Q: The target is a PucR C-terminal helix-turn-helix domain-containing protein from Streptomycetaceae, possibly just one domain of it. The binder is an antibody Fv with a heavy chain (HC) and a light chain (LC), each numbered sequentially.

Target: MTPVHAEVPPVPAGQPGAEVLLDTLRTWLALHGSWDRTATALAIHRNTVRHRLARVADLLGVDLQDPGVRMELWFALEWLSP

Starting design: VH: QVQLQESGPGLVKPSETLSLTCTVSGGSISSGGYYWGWIRQPPGKGLEWIGSIYNSERTSYNPSLKSRVTISVDTSKNQFSLKMNSMTAADTAVYYCARIHVQRLGEASFHTLGAFDYWGQGTLVTVSS VL: QSALTQPPSVSGAPGQRVAISCTGSSANNLGRYSVHWYQQLPRTAPKLLIYGNSKRPSGVPDRFSGSQSGTSASLVITGLQPEDEADYFCQSPGGFSTPPVFGTGTKVTVL

How does this design sit on the target?

A: Its placement is too uncertain to describe. All structures and binding outcomes here are computed, and none is measured.

Q: The first trial is HC Y118I in CDR-H3, where the tyrosine has no reliable contacts to report. What happens?

A: The mutation is predicted to be advantageous and is carried forward. The Fv now has a defined position, with the isoleucine against target E7. A smaller side chain may fit better beside the target's N-terminal loop, though that contact hardly explains the whole change.

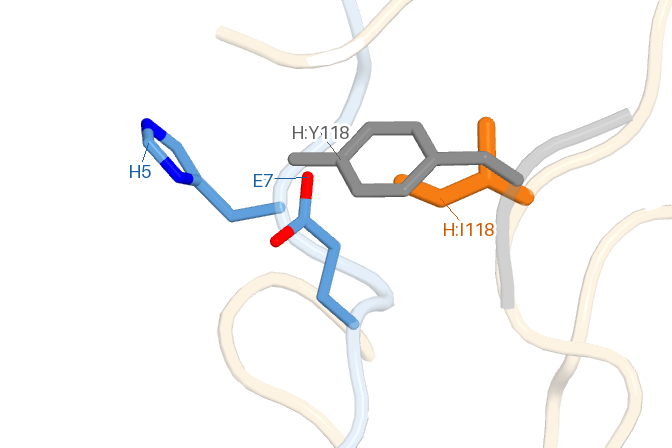
HC Y118I near target H5 and E7, with the old side chain gray, the new one orange and target residues blue. Throughout, dashed lines are the polar contacts of just the one model drawn; only those that persist from model to model count as bonds in the text.

Q: Next is HC L105M with LC Y33F. In CDR-H3, the leucine nestles among target L21, L22, V56 and L60. In CDR-L1, the tyrosine touches target V62 and hydrogen-bonds to E72.

A: The pair is predicted to be damaging, and the placement becomes uncertain. Methionine is more flexible than leucine, and phenylalanine lacks the hydrogen-bonding hydroxyl. Either could be responsible.

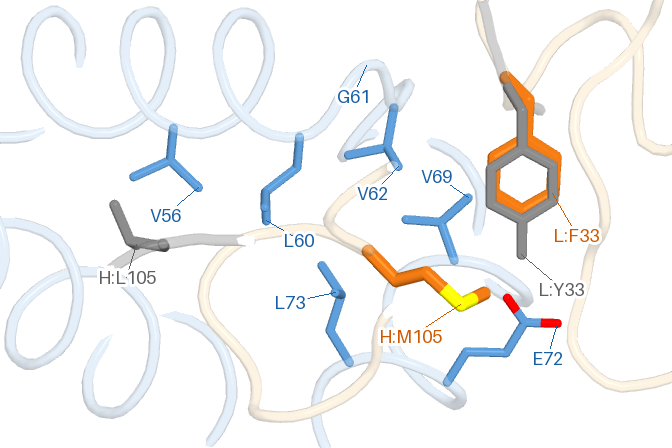
HC L105M and LC Y33F, laid onto the earlier pose, with target V56, L60, V62 and E72.

Q: What about LC R32G? This CDR-L1 arginine forms a salt bridge with target D66, lies against G68 and V69, and shares a backbone hydrogen bond with D63.

A: It is predicted to be severely damaging, leaving no trustworthy pose. Glycine removes both charge and bulk and may loosen the backbone, so the arginine probably anchors this edge of the interface.

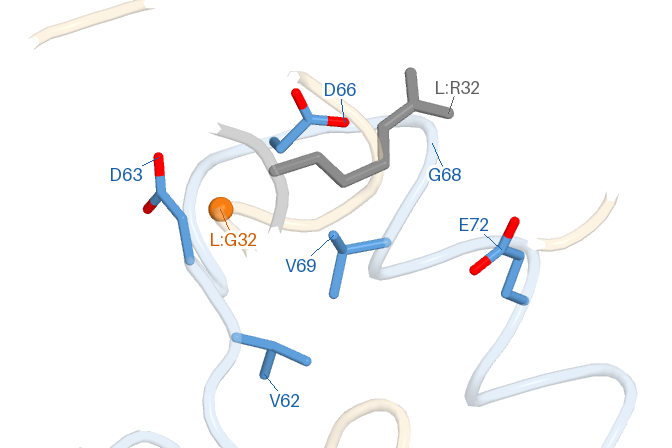
LC R32G, laid onto the earlier pose, with target D63, D66, G68 and V69.

Q: HC L105F/LC Y51F changes the leucine in the target's hydrophobic patch and a framework tyrosine resting on target V8 and P9. How does it fare?

A: This combination is predicted to be very damaging, and the Fv cannot be placed reliably. A rigid ring may fit poorly where leucine sat, but the lost tyrosine hydroxyl could also matter.

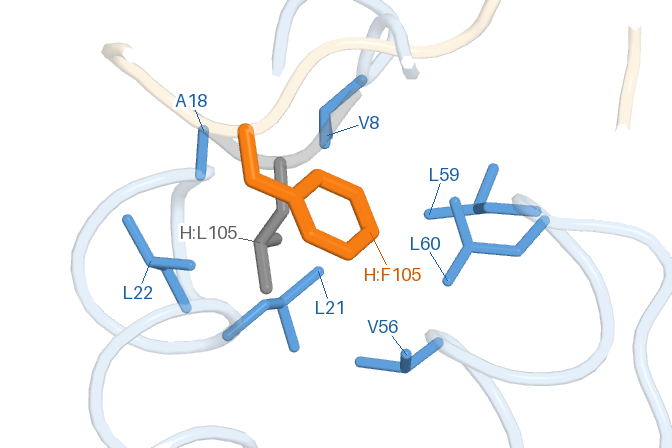
HC L105F with target L21, L22, V56 and L60.

Q: Consider HC R99K/L105A with LC Y33L. HC R99, in CDR-H3, makes a salt bridge with target E7, HC L105 fills the hydrophobic patch, and LC Y33 meets target V62 and E72.

A: The set is predicted to be highly damaging, with no dependable pose. Lysine keeps the charge with less reach, alanine would leave a gap, and leucine cannot hydrogen-bond to the glutamate. Their effects cannot be separated.

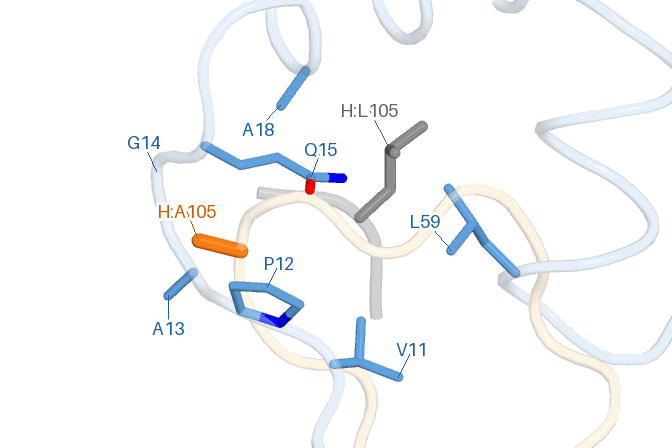
HC L105A, laid onto the earlier pose, with target A13, G14, A18 and L59.

Q: And HC L105R/I118R, replacing the leucine beside target L21, L22, V56 and L60 and the isoleucine beside target E7?

A: Together they are predicted to be strongly damaging, and the binding position is unresolved. Arginine could in principle pair with target E7, but burying a charge among leucines is usually costly and is the likelier problem.

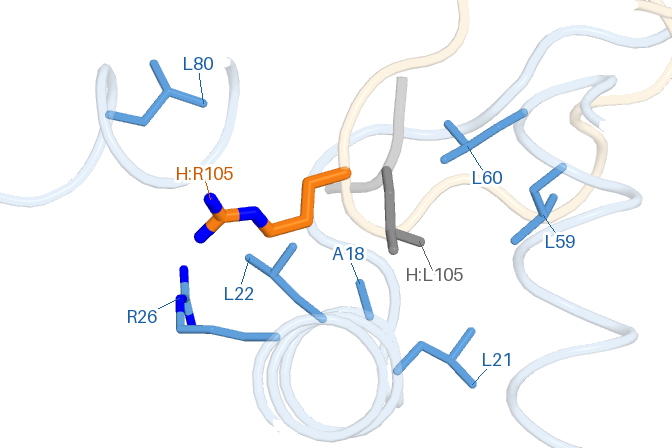
HC L105R, laid onto the earlier pose, with target L21, L22, L59 and L60.

Q: HC G106S alters a CDR-H3 glycine that only grazes target A18. What follows?

A: Serine is predicted to be damaging, and the pose becomes doubtful. So faint a contact explains little. The loop may need a backbone shape that glycine adopts most easily.

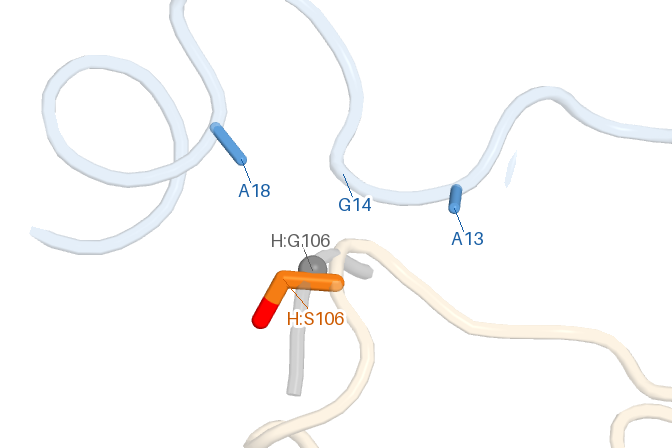
HC G106S with target A13, G14 and A18.

Q: Now take HC I118H with LC R32N. The isoleucine touches target E7, and the arginine holds target D63, D66, G68 and V69.

A: These are predicted to be severely damaging, again without a clear placement. Asparagine is short and neutral, so it cannot keep the salt bridge. That agrees with the glycine result at LC 32, although the histidine may contribute.

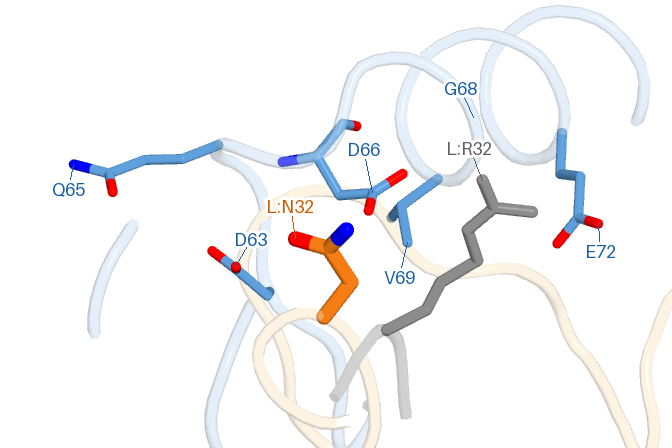
LC R32N, laid onto the earlier pose, with target D63, D66, G68 and V69.

Q: What does HC A115V do? This CDR-H3 alanine just brushes target V8.

A: It is predicted to be advantageous and joins HC Y118I in the best design so far. The valine only skims target V11, but the pose shifts. HC R58 reaches target L80, HC A108 meets L22, and HC Q103 contacts L59 while losing its hydrogen bond to the L60 backbone. The benefit probably comes from this reseating.

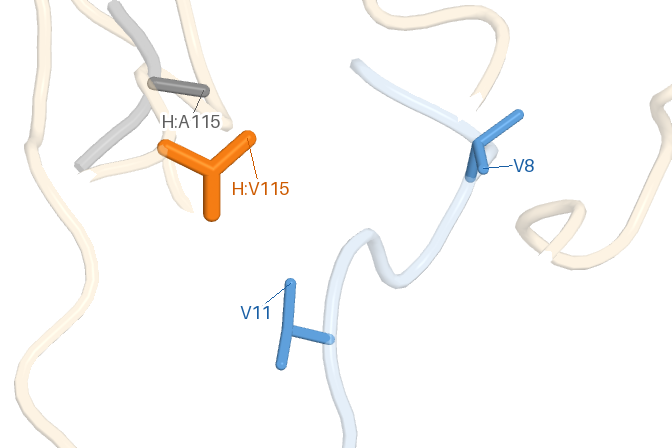
HC A115V with target V8 and V11.

Q: The next trial pairs HC L113I with LC Y33R. The CDR-H3 leucine shares a backbone hydrogen bond with target L60, and the tyrosine contacts target V62 and E72.

A: The pair is predicted to be very damaging. The arginine keeps target V62 and forms a salt bridge with E72, but the pose moves and the isoleucine has no stable contact. HC T112 loses target L60 and V62, and LC F96 loses F75. Isoleucine branches close to the backbone and may distort the loop, or the arginine may pull the Fv aside.

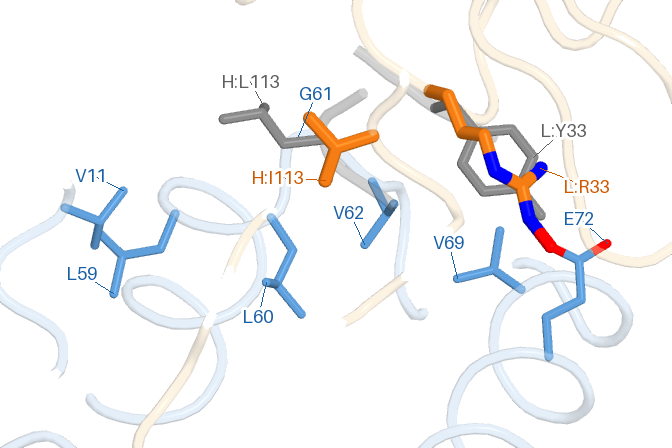
LC Y33R and HC L113I with target L60, G61, V62 and E72.

Q: How about HC H101Y/E107G with LC S58K? In CDR-H3, the histidine touches target V11 and the glutamate forms a salt bridge with target R26. The CDR-L2 serine rests on target P9.

A: The combination is predicted to be advantageous, and all three are carried forward. The tyrosine lies against target V8, the glycine lightly touches L22, and the lysine brushes V4 and H5. HC D117 gains a hydrogen bond to the target V8 backbone but sits near the like-charged E7, and HC R58 loses L80. The salt bridge seems dispensable, and glycine may ease the loop's turn, but no single mutation can be credited.

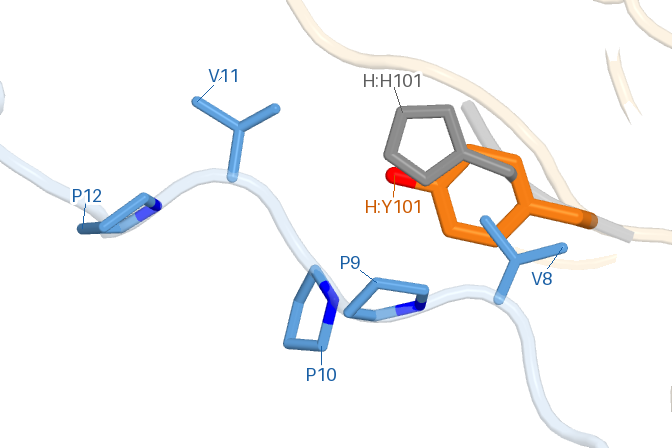
HC H101Y with target V8, P9, P10, V11 and P12.

Q: HC G106Y replaces the glycine now skimming target A18 and E19. What is the result?

A: Tyrosine is predicted to be damaging. It lies against target A18, E19 and L22 and forms a backbone hydrogen bond with A13. HC R104 also gains target A13, while LC K47 loses A6. The extra contact does not pay off, and as with serine, losing glycine's backbone freedom may be the cost.

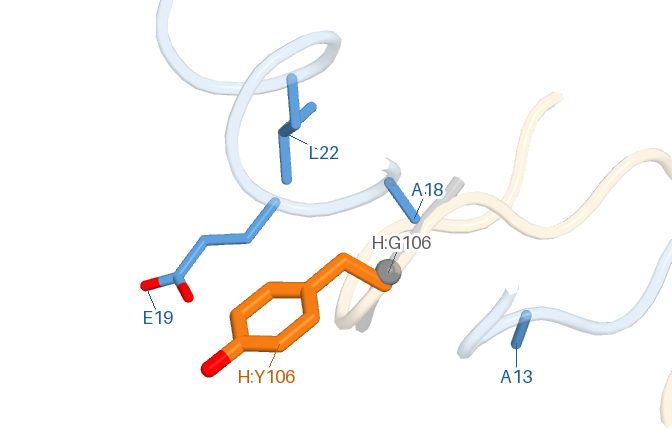
HC G106Y with target A13, A18, E19 and L22.

Q: Take HC Q103E/G107S/T112I, all in CDR-H3. The glutamine lies on target L59 and L60, and the glycine grazes L22. The threonine touches target V62 and hydrogen-bonds to the L60 backbone.

A: This set is predicted to be highly damaging. The serine hydrogen-bonds to target E19, but the glutamate and isoleucine make only glancing contacts. HC L113 loses its backbone bond to target L60, HC F110 loses L22, and LC S34 loses its snug fit against G61. Removing the threonine hydroxyl and placing a charge beside leucines could both loosen the loop.

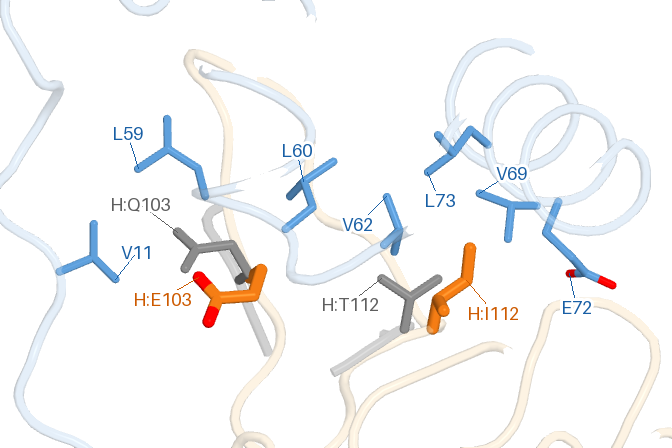
HC T112I and Q103E with target L59, L60, V62 and L73.

Q: What of HC G107D/F110L with LC K58L? The glycine is near target L22, and the lysine near V4 and H5. The CDR-H3 phenylalanine sits among target L22, L25, L60, L73 and L77.

A: They are predicted to be strongly damaging, and no reliable pose emerges. Leucine may underfill the phenylalanine's pocket, and aspartate could be repelled by target E19. The LC mutation's share is unknown.

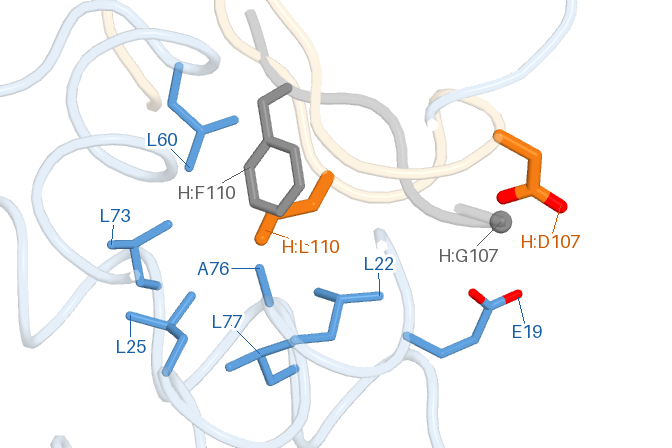
HC F110L and G107D with target E19, L22, L25, L60, L73 and L77.

Q: HC Y101H/LC P57T restores the original histidine and changes a CDR-L2 proline. The tyrosine contacts target V8, and the proline target A6. How does that go?

A: The pair is predicted to be advantageous and enters the best design so far. The histidine lies against target V11 and A13 and hydrogen-bonds to the P12 backbone, while the threonine grazes P10. HC R104 gains a backbone bond to target A13, HC H111 meets E72, and LC Y51 meets V11. HC R99 loses its salt bridge with target E7, but HC D117 escapes that residue's like charge. The target's N-terminal loop appears to settle better, through either mutation or both.

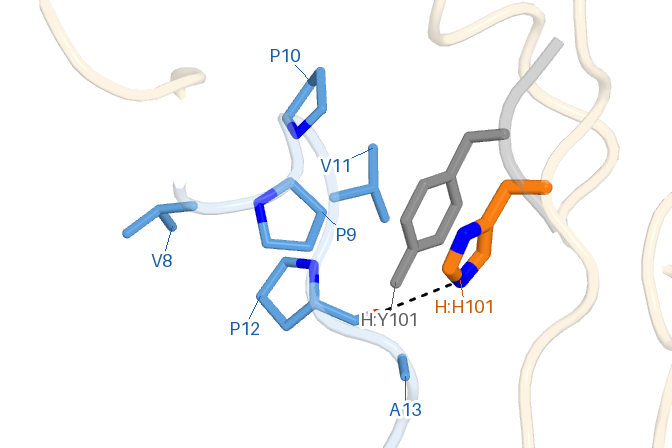
HC Y101H with target V8, V11, P12 and A13.

Q: And HC F110L with LC S34A? The phenylalanine touches target L22, L25, L60, L73, A76 and L77. The CDR-L1 serine rests on target G61 and shares a backbone hydrogen bond with it.

A: This is predicted to be severely damaging. The alanine keeps the serine's contacts, but the leucine retains only target L60 and L77. The pose shifts, and although HC R99 regains target E7, HC Y54 loses L80 and HC R58 loses its hydrogen bond to W79. An underfilled pocket is the likeliest cause, though HC F110L is never tried alone.

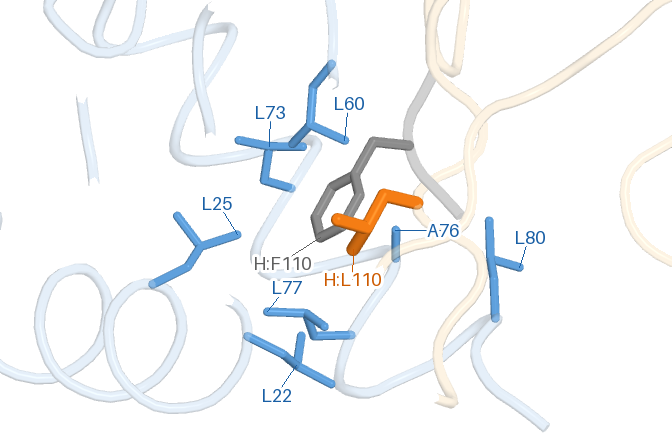
HC F110L with target L22, L25, L60, L73, A76 and L77.

Q: Which design comes out best overall?

A: It carries HC E107G/A115V/Y118I and LC P57T/S58K. It is predicted to be far better than the start, with a confidently modelled interface.

Final design: VH: QVQLQESGPGLVKPSETLSLTCTVSGGSISSGGYYWGWIRQPPGKGLEWIGSIYNSERTSYNPSLKSRVTISVDTSKNQFSLKMNSMTAADTAVYYCARIHVQRLGGASFHTLGVFDIWGQGTLVTVSS VL: QSALTQPPSVSGAPGQRVAISCTGSSANNLGRYSVHWYQQLPRTAPKLLIYGNSKRTKGVPDRFSGSQSGTSASLVITGLQPEDEADYFCQSPGGFSTPPVFGTGTKVTVL

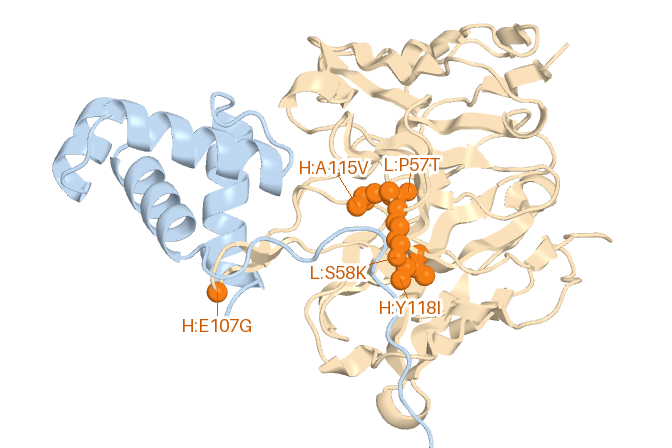
The whole final complex, with the target pale blue, the binder pale orange and side chains that differ from the start as orange spheres.

Q: What does this target want from a binder?

A: The predictions favor filling the hydrophobic surface between its helices with an aromatic ring at HC 110 and leucine at HC 105. LC F96 adds contact with target F75 and A76, and HC Y54 and R58 hold target L80 and W79.

Along target L60 to D66, they favor backbone hydrogen bonding through HC T112 and L113 and LC S34 and R32, with that arginine's charge facing target D66. Beside the target's N-terminal loop, the best design has histidine at HC 101 and branched hydrophobic residues at HC 115 and 118. Glycine is favored at HC 106 and, less certainly, HC 107.

The predictions argue against removing LC R32 or adding a side chain at HC 106. On evidence from combined mutations only, they also disfavor shrinking HC F110, replacing HC L105 or LC Y33, and putting charges against the target's leucines. A new salt bridge or extra contact seems to be worth little if it unseats the hydrophobic core or the backbone hydrogen bonds.